# Editing a nanobody against an HxlR family regulator

The surface this nanobody covers is mostly helical, a patch of hydrophobic side chains mixed with polar ones and bordered by a charged loop. It belongs to an HxlR family transcriptional regulator from Actinomycetes, and the sequence used may be just one domain of that protein. Nothing here is measured experimentally: the structures and the effects on binding are all computational predictions.

Target sequence: MDVPDQVSEALTTCRLRDVLDRVGDKWSVLIMALLGDGPRRYSDLRRSIDGISQRMLTLTLRSLERDGLVIRTVTPTTPPRVDYELTPVGHTLSKEVSSLIQWSERHREYIGMSRRSYDAR

Starting nanobody: EVQLVESGGGLVQPGGSLTLSCAASGFTFELYRMAWYRQAPGKKRELVAGVSIPGDTNYMDSVKGRFTISRDNAKNSVYLQMNSLRAEDTAVYYCAAKFFAQSGYNYWGQGTLVTVSS

Here is the predicted structure of the unmutated complex.
């Protein structure tokens, strides 16, 4: 039956904001791209992402894990091995983000021409 | 505009070496898987070597130990070092790029001819 309008709107807003946060976050995109081919260690991710701080990598991975897009696996070796990989849902989001970026690449010249025309007014 | 431009092909004797290069422009190179394919006359195009976004490599069996693929994200380039060349390596070699999370290749180069002959 009906959910109160405030609760329904809040739930809808949270879901949209979560999606926008992922597609607009370059660190999340790069991590999803690197994990697309299988599990990676934390140190491998850090080394593969130019310019990312340890703090930012950790925060981004936690956010992706909290959203169920990435799973963190600890293997109890000496020292412990920590791996990250995309969940099945994470792979589906990665595909959607990939398609959006391709749209941007396909229309880069058009958008540039449009901006130049507008700015010349 | 997107371009993949191969170079380094030529005529070489059996047992010789060549280095193929592929210069990429017009796209965000570090988000693409890169590969070399080849096609001999009358045959289907076949995967020779690939390099993933984080840098993992894979090779077809007949070239393992003889060929090495590498990528340089700073130069937007991918390379194929070919050693111990054989007559059966004669083919047109193509550079290809596949965006992350896609199933098909987005871009192909025009190819560079490698001929291995006495």
């Amino acid at each position: 039956m009906d959910v109160p309008d405030q609760v329904s709107e809040a739930l809808t807003t949270c879901r949209l904001r979560d999606v926008l946060d992922r597609v607009g976050d370059k660190w999340s995109v790069l991590i999803m791209a690197l994990l697309g081919d299988g599990p990676r260690r934390y140190s491998d991710l850090r080394r593969s992402i130019d310019g990312i701080s340890q703090r930012m990598l950790t925060l981004t991975l936690r956010s992706l894990e909290r959203d169920g897009l990435v799973i963190r696996t600890v293997t109890p070796t000496t020292p412990p091995r920590v791996d990250y990989e995309l969940t099945p849902v994470g792979h589906t989001l990665s595909k959607e983000v990939s398609s959006l970026i391709q749209w941007s690449e396909r229309h880069r010249e058009y958008i540039g021409m449009s901006r130049r025309s507008y700015d010349a007014r | 505009e997107v371009q993949l431009v191969e170079s380094g092909g030529g005529l070489v004797q059996p047992g010789g070496s060549l280095t193929l290069s592929c210069a990429a422009s017009g796209f965000t190179f570090e988000l693409y898987r890169m590969a070399w394919y080849r096609q001999a006359p009358g045959k289907k195009r076949e995967l020779v070597a690939g390099v993933s976004i984080p840098g993992d490599t894979n090779y077809m069996d007949s070239v393992k130990g003889r060929f090495t693929i590498s990528r340089d994200n700073a130069k937007n380039s991918v390379y194929l070092q070919m050693n111990s060349l054989r007559a059966e390596d004669t083919a047109v070699y193509y550079c290809a790029a596949k965006f992350f999370a896609q199933s098909g290749y987005n871009y192909w180069g025009q190819g560079t001819l490698v001929t291995v002959s006495s």

Residues are numbered sequentially along each chain, without an antibody numbering scheme. Both chains have a Q102, so keep track of which is meant.

All three binding loops of the starting nanobody meet the target. CDR1 reaches target L30, D37 and E105, CDR2 lies against target A33, L34 and R40, and CDR3 covers target V29, A33 and the helical face from S94 to Q102. Each variant is made from, and compared with, the best design so far, called the parent. Edits are always in the binder.

## Variant 1: G26R, R33F and Y107H

In CDR1, binder G26 grazes target R108 and binder R33 forms a salt bridge with target D37. Binder Y107, in CDR3, has no consistent partner.

Predicted affinity decreases, and the starting design remains the parent. The variant cannot be placed reliably on the target, so its contacts are unknown. Phenylalanine cannot replace the salt bridge, and an arginine at binder position 26 may repel target R108, but the effects of the three edits cannot be separated.

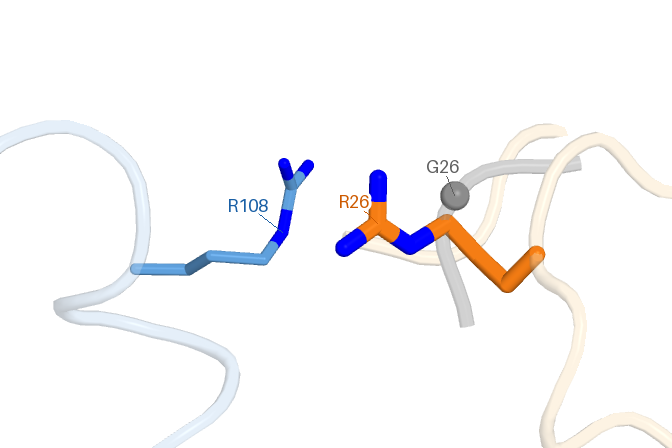
G26R near target R108, with the variant overlaid on the parent's pose, the old side chain in gray, the new one in orange and the target in blue. Only one of the repeated predictions is pictured each time, with dashes for its possible hydrogen bonds; some don't hold up in repeat predictions, and the text doesn't count them.

## Variant 2: N106Y

Binder N106, in CDR3, makes only light contact with target Q102. The edit exchanges its small amide for an aromatic ring.

Predicted affinity decreases sharply, and the edit is dropped. No dependable binding arrangement emerges. Tyrosine may be too bulky here, or may alter the loop's shape.

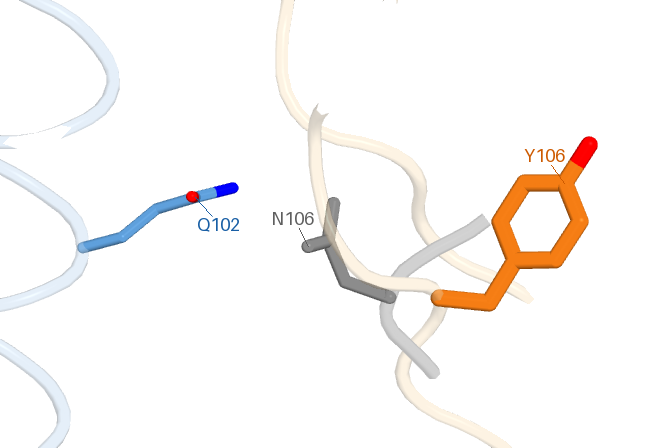
N106Y beside target Q102.

## Variant 3: D56N

Binder D56, in CDR2, forms a salt bridge with target R40. Asparagine has nearly the same shape but no charge.

The result is a large decrease in predicted affinity, so aspartate stays. The variant's position on the target is uncertain. Because the edit changes so little besides charge, the attraction to target R40 is probably what matters.

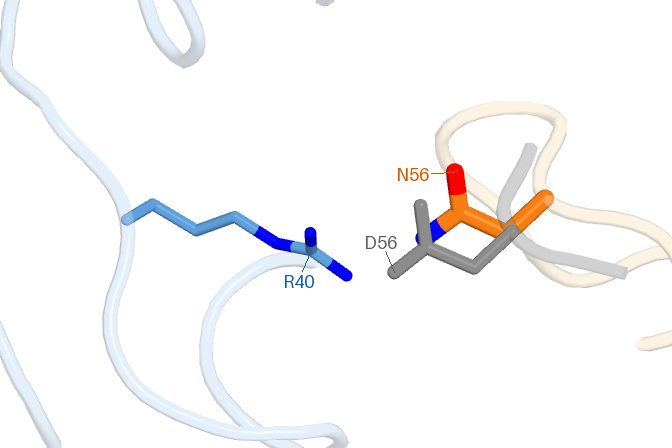
D56N beside target R40.

## Variant 4: E30R

Binder E30 sits in CDR1 without a lasting contact on the target. Arginine reverses its charge and extends its reach.

Predicted affinity increases, and this variant becomes the parent. Binder R30 forms a salt bridge with target D50. The likely benefit is a positive charge in place of a negative one near an acidic target residue, which shows why unengaged positions at the rim deserve attention.

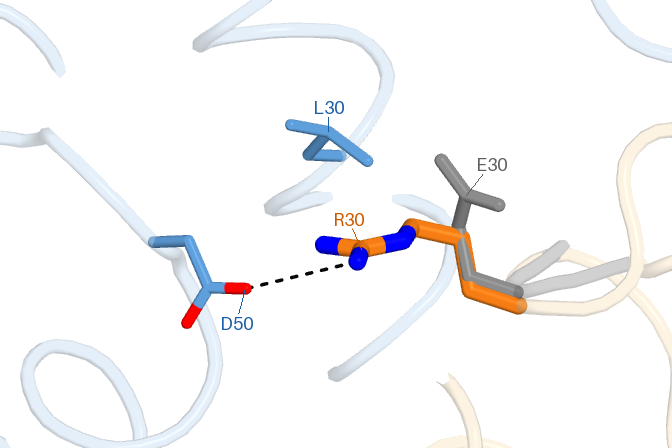
E30R with target L30 and D50.

## Variant 5: P54L, F99L and Q102V

Binder P54, in CDR2, rests against target L34 and R40. In CDR3, binder F99 lies on target S98, I101 and Q102, while binder Q102 hydrogen-bonds to target S98 and leans on target Q102.

Predicted affinity is essentially unchanged, and the parent is kept. Both leucines retain the partners of the residues they replace, but the valine only brushes target S98 and Q102. Binder R30 trades its salt bridge for a hydrogen bond to the backbone of target S48. Binder F100 gains contact with target S94 and V97, while losing target V29 and its backbone hydrogen bond to target S98. A level result like this can hide gains and losses that cancel.

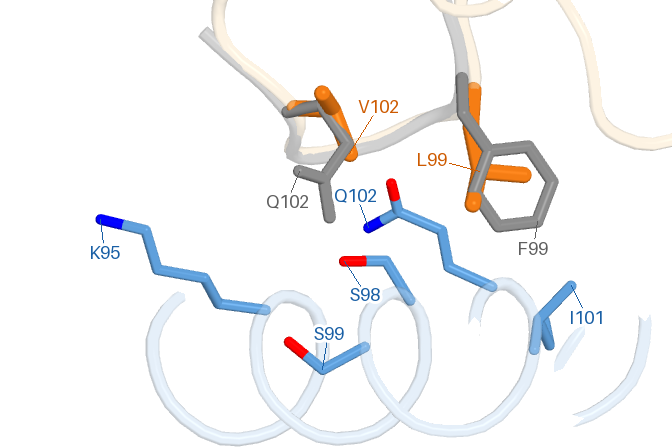
F99L and Q102V with target S98, I101 and Q102.

## Variant 6: Q102S

Binder Q102, with its hydrogen bond to target S98 and its contact with target Q102, is shortened to serine.

Predicted affinity decreases steeply, and glutamine is retained. The complex has no well-defined geometry. Serine may be too short to make the same hydrogen bond, and it offers less nonpolar surface than the valine of variant 5, although the accompanying edits there cloud that comparison.

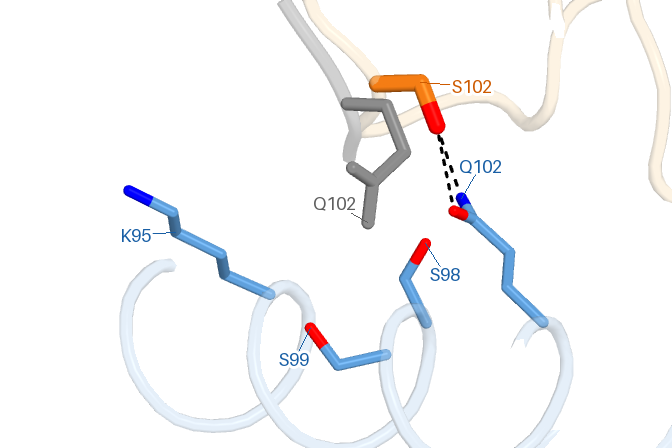
Q102S with target K95, S98, S99 and Q102.

## Variant 7: P54L

This variant changes only binder P54, the CDR2 proline that sits against target L34 and R40.

A large decrease in predicted affinity follows, and the parent stands. The binder no longer settles into a clear position. Proline's compact, rigid ring may hold CDR2 in a suitable shape. Any such need depends on context, since the same leucine comes with no net cost in variant 5.

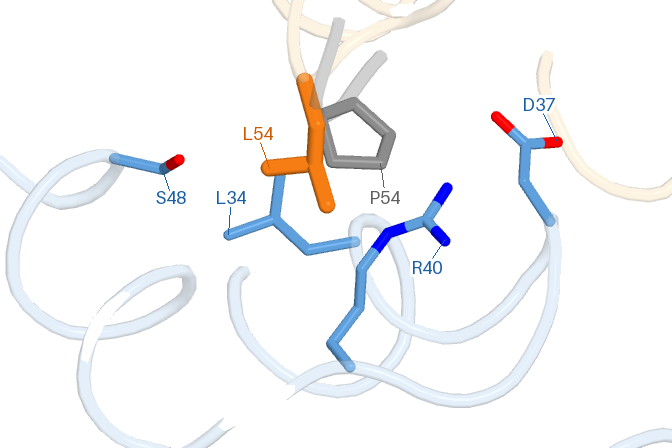
P54L with target L34, D37, R40 and S48.

## Variant 8: T28Y, S52T and D56S

In the parent, binder T28 in CDR1 skims target E105, and binder S52 in CDR2 skims target D37. Binder D56 pairs with target R40.

Predicted affinity decreases greatly, and none of the edits is kept. There is no trustworthy pose from which to read contacts. Losing the charge at binder position 56 could be enough, as D56N suggests, so the result says little about the other two edits.

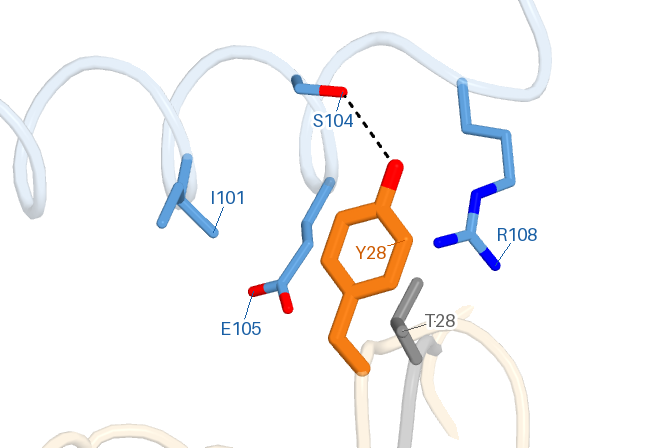
T28Y with target I101, S104, E105 and R108.

## Variant 9: F99Y

The ring of binder F99 lies against target S98, I101 and Q102. Tyrosine adds a hydroxyl at its tip.

Here predicted affinity decreases, so the parent carries on. Tyrosine keeps the same partners, but binder R30 loses its salt bridge to target D50 and binder F100 loses contact with target V29. A longer, more polar side chain may fit poorly beside the hydrophobic target I101 and nudge the rest of the interface.

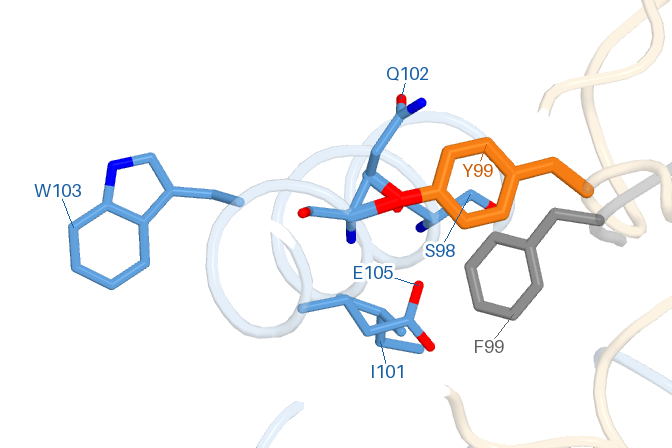
F99Y with target S98, I101, Q102 and E105.

## Variant 10: R30K, P54F and A101Y

Each loop receives an edit. In the parent, binder R30 pairs with target D50, binder P54 meets target L34 and R40, and binder A101 in CDR3 nestles against target S94 and K95.

Together the edits decrease predicted affinity by a wide margin, and all are discarded. The binding mode is unresolved. Lysine preserves the charge, so suspicion falls more on the large rings replacing compact residues, though no single edit can be blamed.

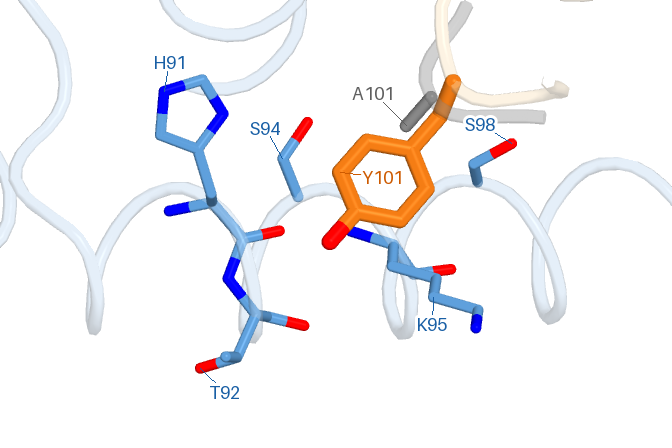
A101Y, overlaid on the parent's pose, with target S94, K95 and S98.

## Variant 11: P54D, Q102D and N106Q

Binder P54 contacts target L34 and R40. Binder Q102 engages target S98 and Q102, and binder N106 lightly touches that same target glutamine.

Predicted affinity decreases markedly, leaving the parent in place. No convincing placement is found. An aspartate near target R40 might look attractive, but it would also put a charge beside the hydrophobic target L34, and the other aspartate lacks glutamine's reach. Either, or N106Q, could contribute.

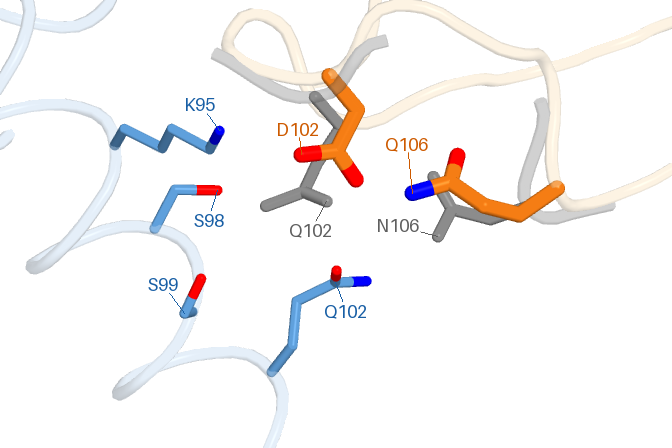
Q102D and N106Q, overlaid on the parent's pose, with target K95, S98 and Q102.

## Variant 12: T28S, S52N and A101G

Binder T28 and S52 are in marginal contact with target E105 and D37, respectively. Binder A101 sits against target S94 and K95.

With these edits predicted affinity increases, and all three join E30R in the new parent. Binder S28 hydrogen-bonds to target E105, and binder N52 to target D37. Binder G101 only grazes target S94, K95 and S98, and the salt bridge between binder R30 and target D50 disappears. The new hydrogen bonds may outweigh that loss, and glycine may let CDR3 sit more comfortably, but the gain belongs to the set.

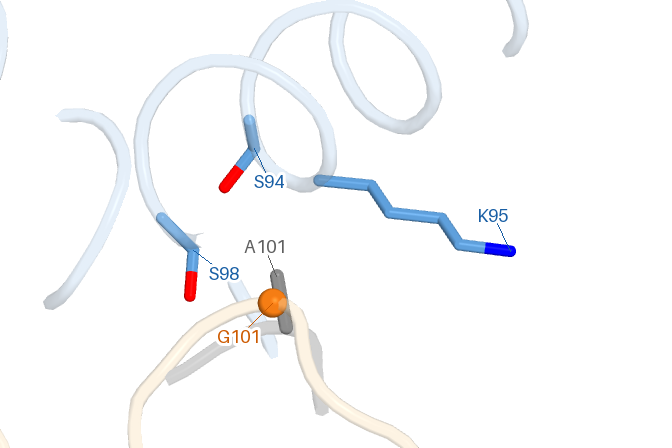
A101G with target S94, K95 and S98.

## Variant 13: G101S

Binder G101 lies just within reach of target S94, K95 and S98. Serine gives it a small polar side chain.

The decrease in predicted affinity is large, and glycine stays. Serine makes fuller contact with target S94 and K95, and binder Y32 gains packing and a hydrogen bond with target E105. However, binder F100 loses contact with target I101. The serine may shift its aromatic neighbor out of place, at a cost the added contacts do not repay.

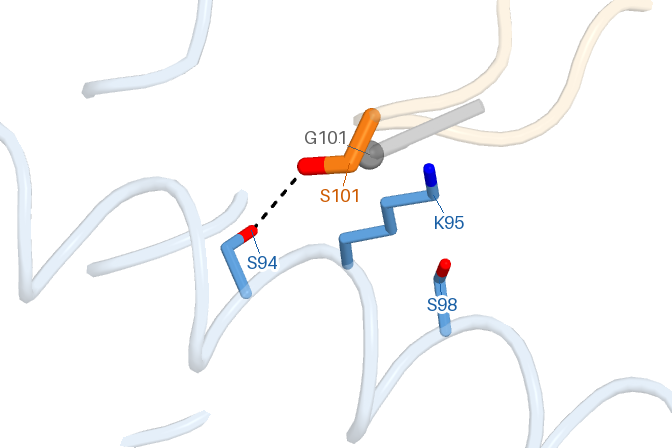
G101S with target S94, K95 and S98.

## Variant 14: F100L

Binder F100, in CDR3, sits among target V29, A33, S98 and I101, and makes a backbone hydrogen bond to target S98. Leucine is also hydrophobic, but smaller and branched.

Predicted affinity decreases strongly, so phenylalanine is kept. The variant cannot be positioned with any certainty. The broad ring probably spans the target's helices in a way that leucine cannot.

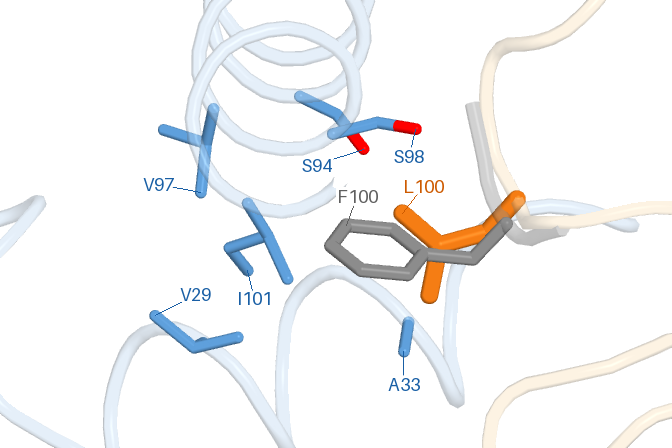
F100L, overlaid on the parent's pose, with target V29, A33, S98 and I101.

## Variant 15: N106S

Binder N106, still at the fringe of target Q102, becomes the smaller serine.

Predicted affinity holds about steady, and the edit is not carried forward. Serine hydrogen-bonds to target Q102, while binder R30 loses a contact it had with target L30. These changes may offset each other. Taken with N106Y, the result suggests that this position accepts a small polar residue more readily than a large ring.

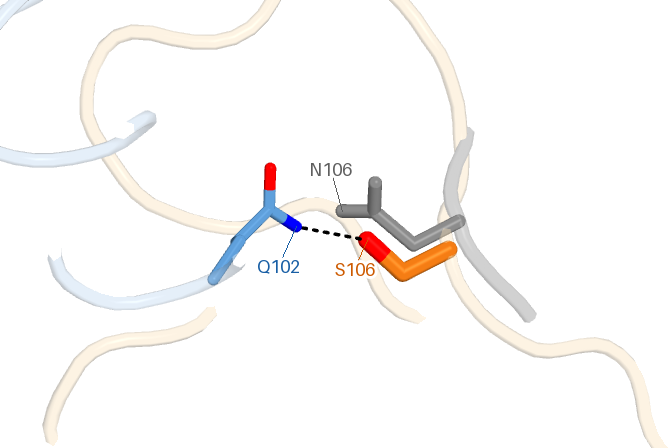
N106S beside target Q102.

## Variant 16: F99L

Binder F99, lying against target S98, I101 and Q102, becomes leucine, this time with no other edit.

Predicted affinity increases, making this variant the parent. Leucine keeps contact with target S98 and I101 but gives up target Q102. In CDR1, binder S28 gains a backbone hydrogen bond to target E105, and binder Y32 both hydrogen-bonds to that glutamate and rests against it. The smaller side chain may let CDR1 approach the helix more closely, which would also fit the poorer showing of the larger tyrosine.

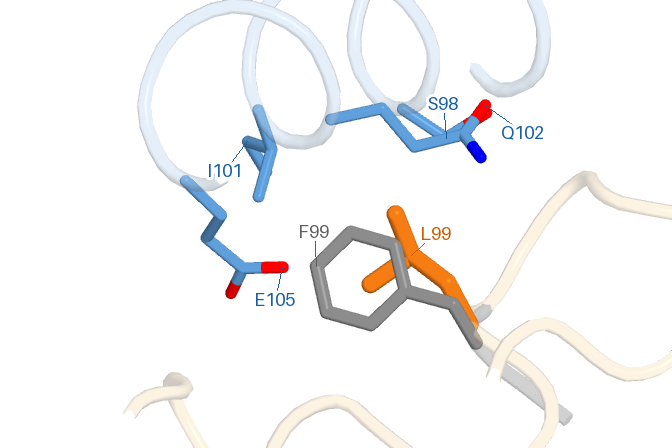
F99L with target S98, I101, Q102 and E105.

## Variant 17: P54L

Binder P54 still touches target L34 and R40. Leucine now replaces it in a parent that carries F99L, as variant 5 does.

Predicted affinity decreases sharply, and proline remains. Leucine keeps the same partners and binder S28 gains a hydrogen bond to target E105, but binder R30 loses target L30 and binder F100 loses target V29. Extra bulk or a changed loop shape may tilt the binder. F99L is not enough to compensate here, and the contacts do not explain why variant 5 tolerates this edit.

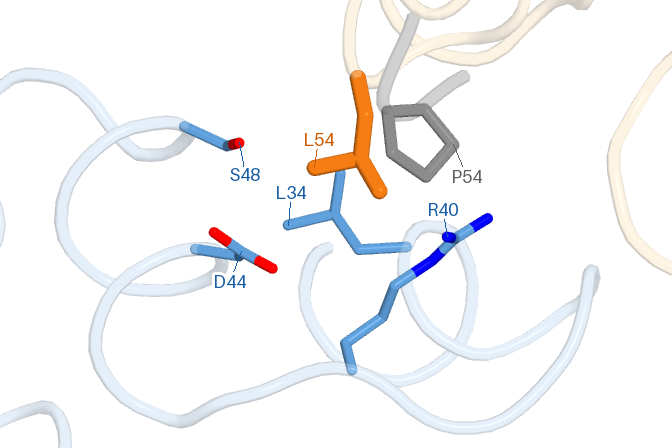
P54L with target L34, R40, D44 and S48.

## The final design: T28S, E30R, S52N, F99L and A101G

Variant 16 is the best design overall. Its predicted affinity is far higher than that of the starting nanobody, and its interface is modelled with confidence.

Final sequence: EVQLVESGGGLVQPGGSLTLSCAASGFSFRLYRMAWYRQAPGKKRELVAGVNIPGDTNYMDSVKGRFTISRDNAKNSVYLQMNSLRAEDTAVYYCAAKLFGQSGYNYWGQGTLVTVSS

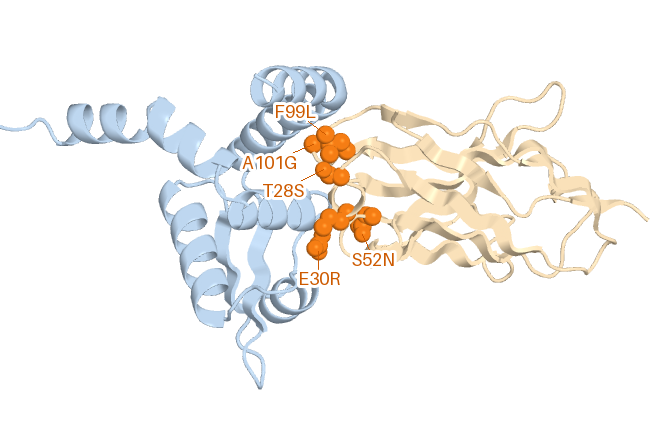
The whole final complex, with the target in pale blue, the binder in pale orange and the side chains that differ from the start as orange spheres.

## What this target wants from a binder

On the helical face, the predictions favor a closely fitted CDR3. Binder F100 supplies a ring among target V29, A33 and I101, while leucine suits binder position 99. The same phenylalanine-to-leucine edit thus has opposite effects at neighboring positions. Glycine is preferred to serine at binder position 101, and glutamine at 102 provides hydrogen bonds to target S98 and Q102.

Along the charged loop, the favored design pairs binder D56 with target R40, and binder R33 and N52 with target D37, keeping proline at binder position 54 against target L34. In CDR1, arginine is favored over glutamate at position 30, where it ends up against target L30 and the backbone of target S48. Binder S28, Y32 and Y107 hydrogen-bond to target E105. The case for binder S28, R33, N52 and Y107 rests on contacts and combined edits, and that for Y32 on contacts alone.

The predictions argue against neutralizing binder D56, shrinking F100 to leucine, replacing P54, putting serine at 101 or 102, or putting tyrosine at 99 or 106. They favor polar contacts at the rim that leave the central hydrophobic packing intact.